# Designing a minibinder against triosephosphate isomerase

A histidine, perched on a loop just beyond a hydrophobic strand, was the landmark of this site on triosephosphate isomerase from Enterobacteriaceae. All structures and changes in binding described here were computed, and none was measured.

Target sequence: MRHPLVMGNWKLNGSRHMVHELVSNLRKELAGVAGCAVAIAPPEMYIDMAKREAEGSHIMLGAQNVDLNLSGAFTGETSAAMLKDIGAQYIIIGHSERRTYHKESDELIAKKIRGAERAGPDSGSVHR

Starting binder, 64 residues: MIRVLVTEKKGEINGISVYILRDEDDNIEQLILLDGPDPKFTVSEKDNTIYVRQGDKELEIPLD

Structure prediction before any mutation:
């Protein structure tokens, strides 16, 4: 029997203090299971700390974005391989804010999905 | 393993956007993204419908 996954998307919010407080509080609140799996998606720079703060709990980590390239001359970007390395289990692609504010087209989103799949062992697919 | 999640907005509850995340890999995931730093929502499923609750408010998302 499977349960829904609930993921809290932090958007552009985060600090070391916020990571510690929110993860600590969430660990306490999940002591009584709510019938779903839980993940958080902090800004990429806080995923590693959040993963460490969540150790020993059921809280999973996701990323808010990913670059379509796996490596190379793409200053400032984060690859799916990097996200996998730090223990992220999910990548959000095609969020409406990225479509609106970063002009991510359906074509770019499809390329990001393909790039993320090439970093992992299995091919997911997906759309909008 | 990393799983790719594509968002589809389904509504709002208490001013927070609620999305369903679709994963076509094995057609078994019913994934919900809540836009906010604190996922203090209750989520349940019955009769092919997802119920998202916060406080006295409830959002129903038919999966068709």

The binder gripped the target with two strands. Its first strand paired with the target's Gln89–Ile93 segment, just before that histidine, His95, while its third ran along the target's Leu5–Asn9. In the loop that followed, binder Asp35 reached target Asn9, Lys11 and His95. Each variant was compared with the parent sequence, meaning the best design up to that point.

## 1. Gln30→Met

Gln30→Met left predicted affinity about where it was. In the loop before the binder's third strand, glutamine had made a backbone hydrogen bond to target Leu5. Methionine packed against that leucine instead, while neighbouring binder residues lost contacts with target Leu5 and Met7. The greasier side chain brought no net benefit and was not kept.

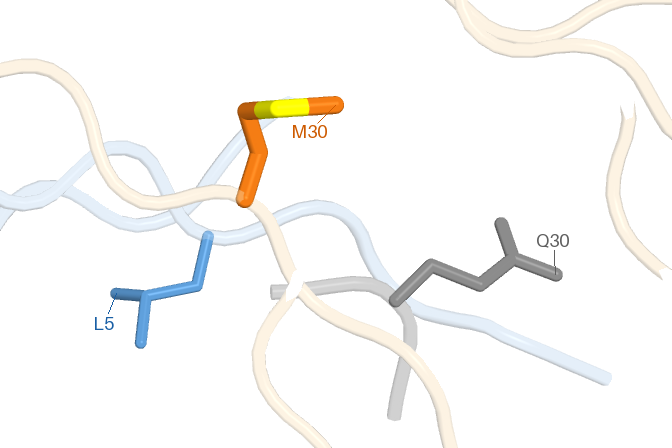
Gln30→Met near target Leu5, with the old binder overlaid on the new pose, the old side chain in gray, the new in orange and the target in blue. In every panel, a dashed line is a polar contact in that particular model; only those that persist from model to model count as bonds in the text.

## 2. Val6→Lys

With Val6→Lys, predicted affinity fell. Valine, on the binder's first strand, had rested against Ile113 of a target helix. The variant could not be placed reliably, so its contacts were uncertain, but a charged amine probably suited this hydrophobic spot poorly.

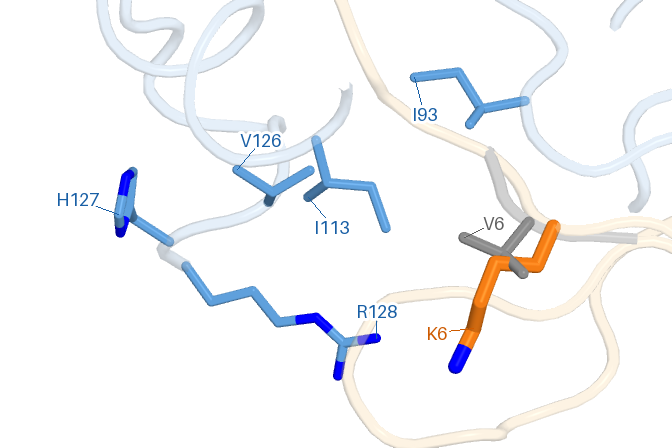
Val6→Lys with target Ile93, Ile113, Val126, His127 and Arg128.

## 3. Gln30→Lys

Predicted affinity dropped with Gln30→Lys. No trustworthy pose emerged to show what became of the backbone bond to target Leu5. Since neutral methionine had been tolerated here, the positive charge may have been the trouble, perhaps because target Arg2 lay nearby.

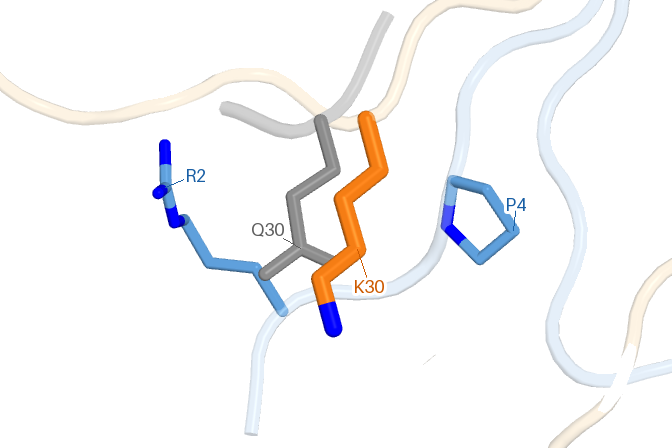
Gln30→Lys with target Arg2 and Pro4.

## 4. Leu21→Phe

Leu21→Phe lowered predicted affinity. The leucine, on the binder's second strand, had only grazed target Met7, and the variant's placement was uncertain. The ring may have crowded the binder's own packing, though the contacts could not settle that.

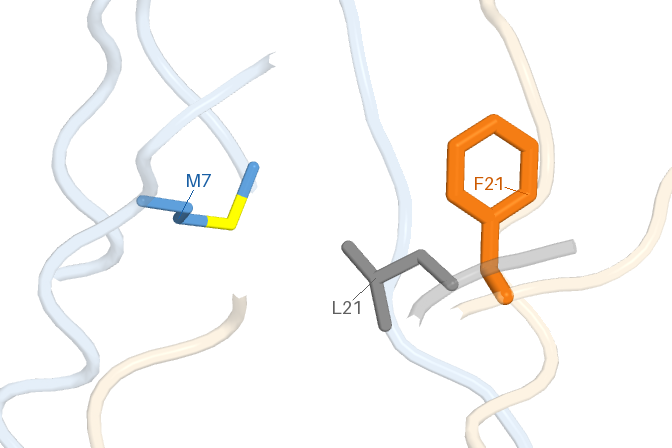
Leu21→Phe beside target Met7.

## 5. Leu33→Phe

Leu33→Phe made little difference to predicted affinity. From the binder's third strand, leucine had packed against target Met7, Asn9 and Ile92. Phenylalanine kept those partners and also reached His95, so there seemed to be room for a larger hydrophobe but no reward for it. Leucine stayed.

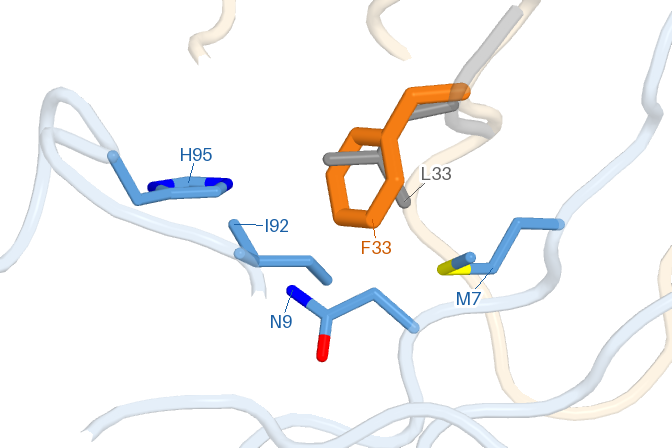
Leu33→Phe among target Met7, Asn9, Ile92 and His95.

## 6. Glu29→Arg

Predicted affinity declined when Glu29→Arg was introduced. This binder loop residue had brushed target Arg2, and the mutation left no dependable pose. Repulsion between the arginines was a plausible cause.

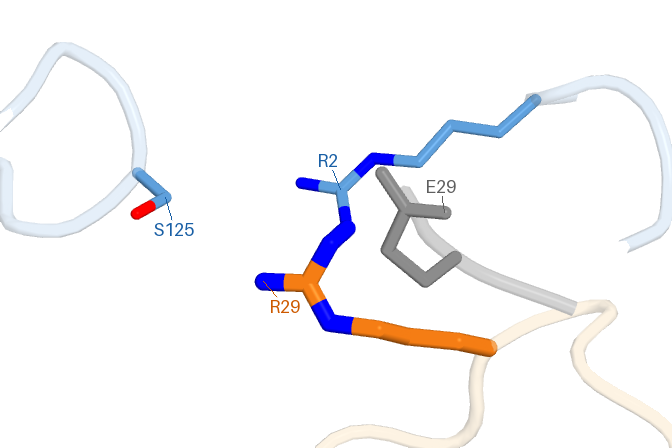
Glu29→Arg with target Arg2 and Ser125.

## 7. Lys10→Glu

Lys10→Glu raised predicted affinity, and the variant became the parent sequence. Neither side chain held a steady target contact from this position on the first strand, but the pose shifted. Binder Leu5 now packed on target Met7, binder Ile32 met target Val6, and binder Thr7 bonded to the backbone of target His95. Meanwhile binder Tyr19 let go of target His95 and Ser96, and binder Leu33 left target Ile92. The charge reversal apparently acted indirectly, through how the binder sat.

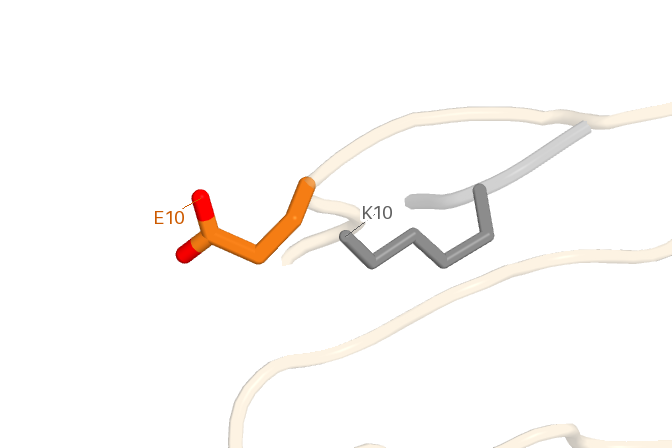
Lys10→Glu, with the old binder overlaid on the new pose and no target residue near enough to draw.

## 8. Pro37→Ile

Predicted affinity held level with Pro37→Ile. Both residues bonded to target Asn13 through the backbone of this binder loop, which may explain why the side chain mattered little. Elsewhere, binder Glu29 gained a salt bridge to target Arg2 and binder Leu34 touched target Gly8, to no overall advantage. The parent sequence stood.

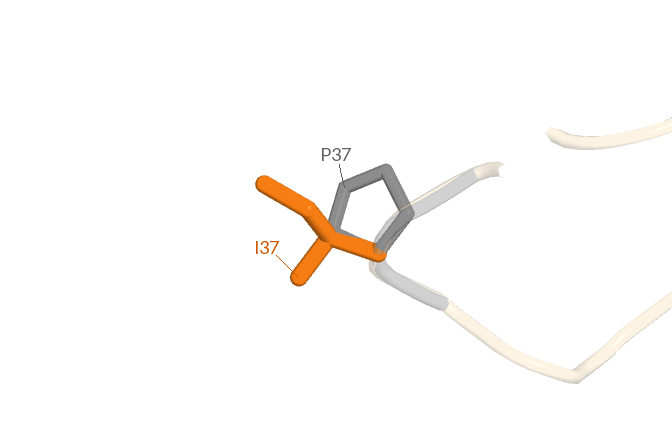
Pro37→Ile, with no target residue within drawing distance.

## 9. Glu29→Gln

Glu29→Gln produced a large rise in predicted affinity and was carried forward. Where glutamate had barely reached target Arg2, glutamine packed against it and hydrogen-bonded to the backbone of target His3. Unlike a carboxylate, an amide can donate a hydrogen bond as well as accept one. Given the earlier result with arginine, this position seemed to suit a neutral polar group better than either charge.

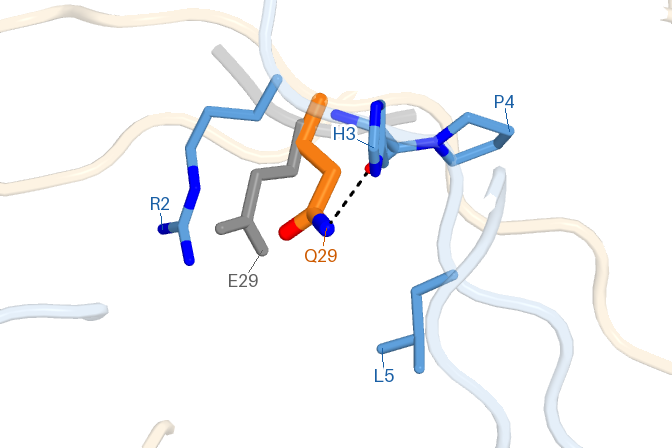
Glu29→Gln alongside target Arg2, His3, Pro4 and Leu5.

## 10. Ile2→Ser

Ile2→Ser sent predicted affinity sharply down. Near the binder's N-terminus, isoleucine had nestled among target Leu83, Lys84, Ala88, Gln89, Tyr90 and Ile91. Serine offered only a hydrogen bond to the backbone of Ala88, and the binder also lost contacts with target Arg2 and His3. A small hydroxyl most likely could not make up for the buried hydrocarbon that had anchored this end of the strand.

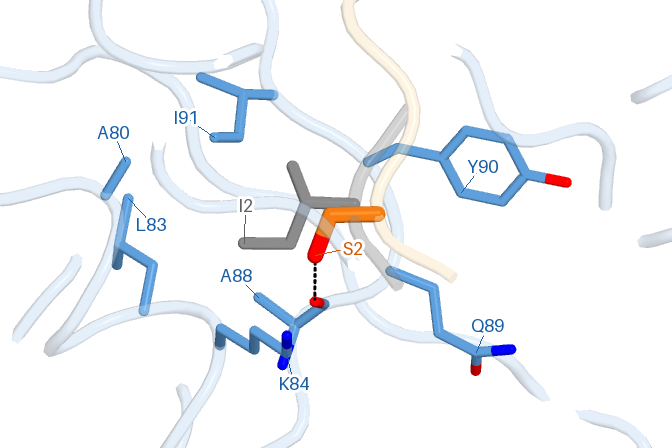
Ile2→Ser with target Leu83, Lys84, Ala88, Gln89, Tyr90 and Ile91.

## 11. Ile50→Leu

A fall in predicted affinity followed Ile50→Leu. Both isomers packed from the binder's fifth strand onto target Gly35 and Cys36, so the contacts did not explain it. Isoleucine's β-branched side chain may simply have suited the strand better.

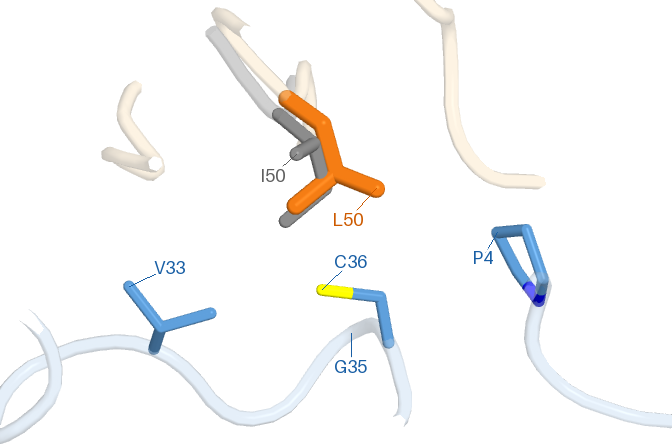
Ile50→Leu near target Pro4, Val33, Gly35 and Cys36.

## 12. Leu21→Asp

Leu21→Asp reduced predicted affinity. In this parent sequence the leucine lightly touched target Leu5, whereas aspartate found no steady partner. Binder Leu5 also lost target Ile92, and binder Asp23 and Asn27 lost target Arg2. With both a bulky ring and a small acid faring worse, leucine probably helped hold the binder in shape.

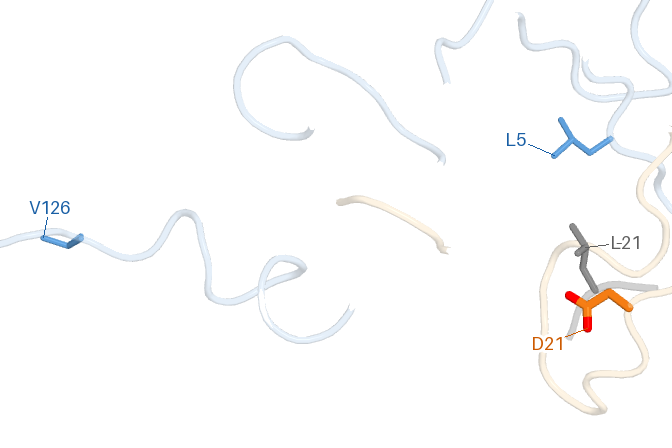
Leu21→Asp with target Leu5 and Val126.

## 13. Arg3→Lys

For Arg3→Lys, predicted affinity went down. Lysine preserved this first-strand position's backbone bonds to target Gln89 and Ile91 and its packing on Tyr90, and it even avoided arginine's close approach to the like-charged target Arg2. Binder Asn27 did lose touch with that residue, but the contacts gave no clear explanation. Arginine's flat guanidinium may have been the better companion for the tyrosine ring.

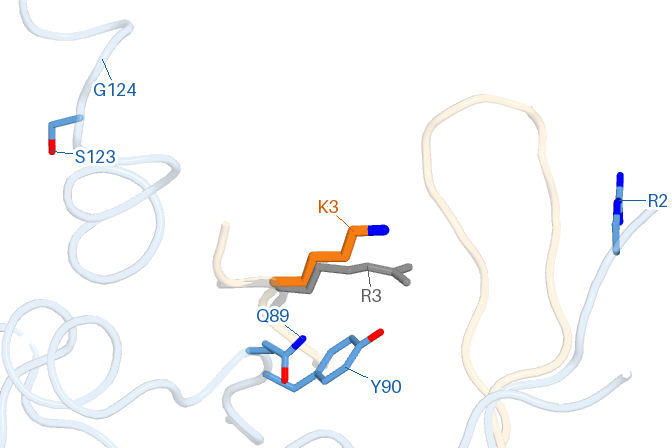
Arg3→Lys with target Arg2, Gln89 and Tyr90.

## 14. Leu5→Trp

Leu5→Trp left predicted affinity essentially unchanged. Binder Leu5 had packed on target Met7, Tyr90 and Ile92, with backbone bonds to Ile91 and Ile93. Tryptophan gave up those bonds and lay against target Ile91, Ile113, Ala116 and Glu117, while binder Val4 and Thr7 lost contacts with target Ile93 and Gly94, respectively. New packing on the helix seemed to offset the disturbed strand pairing, and the mutation was not adopted.

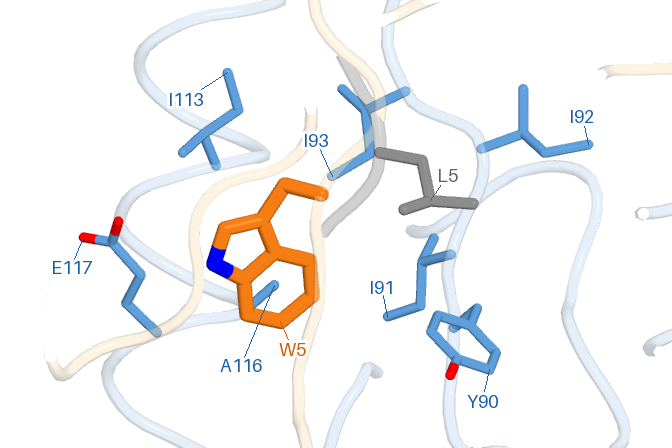
Leu5→Trp with target Tyr90–Ile93, Ile113, Ala116 and Glu117.

## 15. Tyr19→Val

Predicted affinity rose with Tyr19→Val, giving a new parent sequence. The tyrosine, on the binder's second strand, had already lost its steady target contacts, and valine made none. Elsewhere, binder Thr7 packed on target His95 and binder Glu24 on target Ile113, although binder Asp25 neared the like-charged target Glu117. Binder Leu5 lost target Met7 and Ile92, and binder Asp23 lost its salt bridge to target Arg2. This mixed exchange did not clearly account for the gain, which may have come from valine's preference for strands.

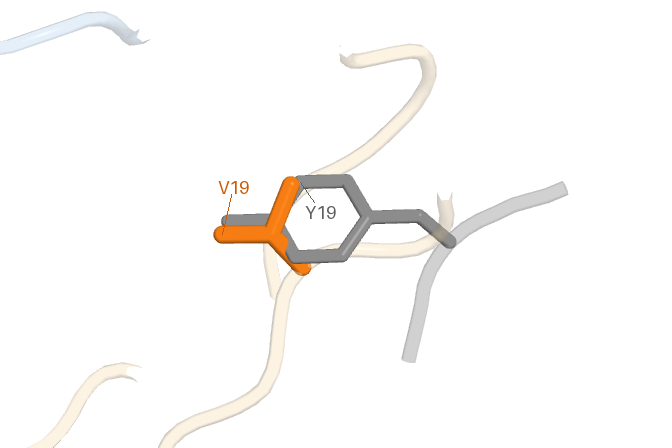
Tyr19→Val, with the old binder overlaid on the new pose and no target residue close enough to show.

## 16. Thr7→Ala

Thr7→Ala increased predicted affinity and joined the parent sequence. Threonine, on the first strand, had bonded to the backbone of target Gly94 and packed on Gly94 and His95. Alanine retained only the main-chain pairing with target Ile93. Lost contacts could not explain a gain by themselves, but the smaller residue perhaps fitted more easily beside the histidine loop.

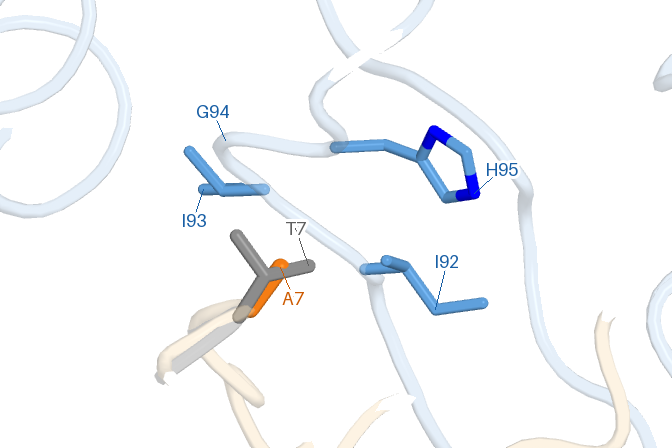
Thr7→Ala beside target Ile92, Ile93, Gly94 and His95.

## 17. Asp35→Ser

With Asp35→Ser, predicted affinity decreased. The binder's aspartate had formed a salt bridge with target Lys11 and hydrogen bonds to Asn9 and His95. Serine still bonded to Lys11 and His95 but lost the salt bridge, the Asn9 bond and the close packing, and binder contacts with target Arg2 and His3 also lapsed. The carboxylate was apparently worth having despite the nearby negative charge of target Glu97.

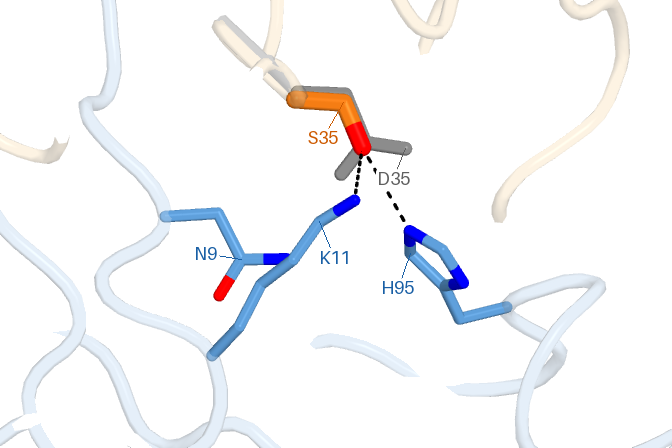
Asp35→Ser with target Asn9, Lys11 and His95.

## What the target favored

The best design combined Lys10→Glu, Glu29→Gln, Tyr19→Val and Thr7→Ala. Its predicted affinity was far above that of the start, and its interface was modelled with confidence, now including a hydrogen bond from binder Glu10 to target Ser96.

Final binder: MIRVLVAEKEGEINGISVVILRDEDDNIQQLILLDGPDPKFTVSEKDNTIYVRQGDKELEIPLD

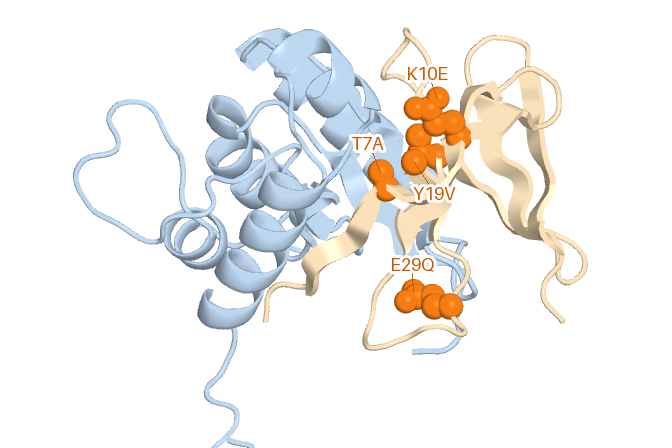
The final complex, with the target in pale blue, the binder in pale orange and the side chains that differ from the start as orange spheres.

The predictions favored a binder that paired with both target strands, using positions 3, 5 and 7 along target Gln89–Ile93 and positions 30, 32 and 34 along target Leu5–Asn9. Hydrophobic side chains supported that pairing: binder Ile2 in the hollow by target Leu83 and Ile91, binder Val6 against target Ile113, and binder Leu33 against target Met7 and Ile92. Enlarging binder residue 5 or 33 added nothing.

The favored polar groups were an aspartate at binder position 35 for target Lys11, Asn9 and His95, a neutral amide at 29 for the backbone of target His3, and arginine over lysine at 3. The predictions also preferred alanine at binder position 7, glutamate at 10, valine at 19, leucine at 21 and isoleucine at 50, for less certain reasons. They argued against positive charge at binder positions 6, 29 and 30, against losing the acid at 35, and most strongly against a small polar residue in place of binder Ile2.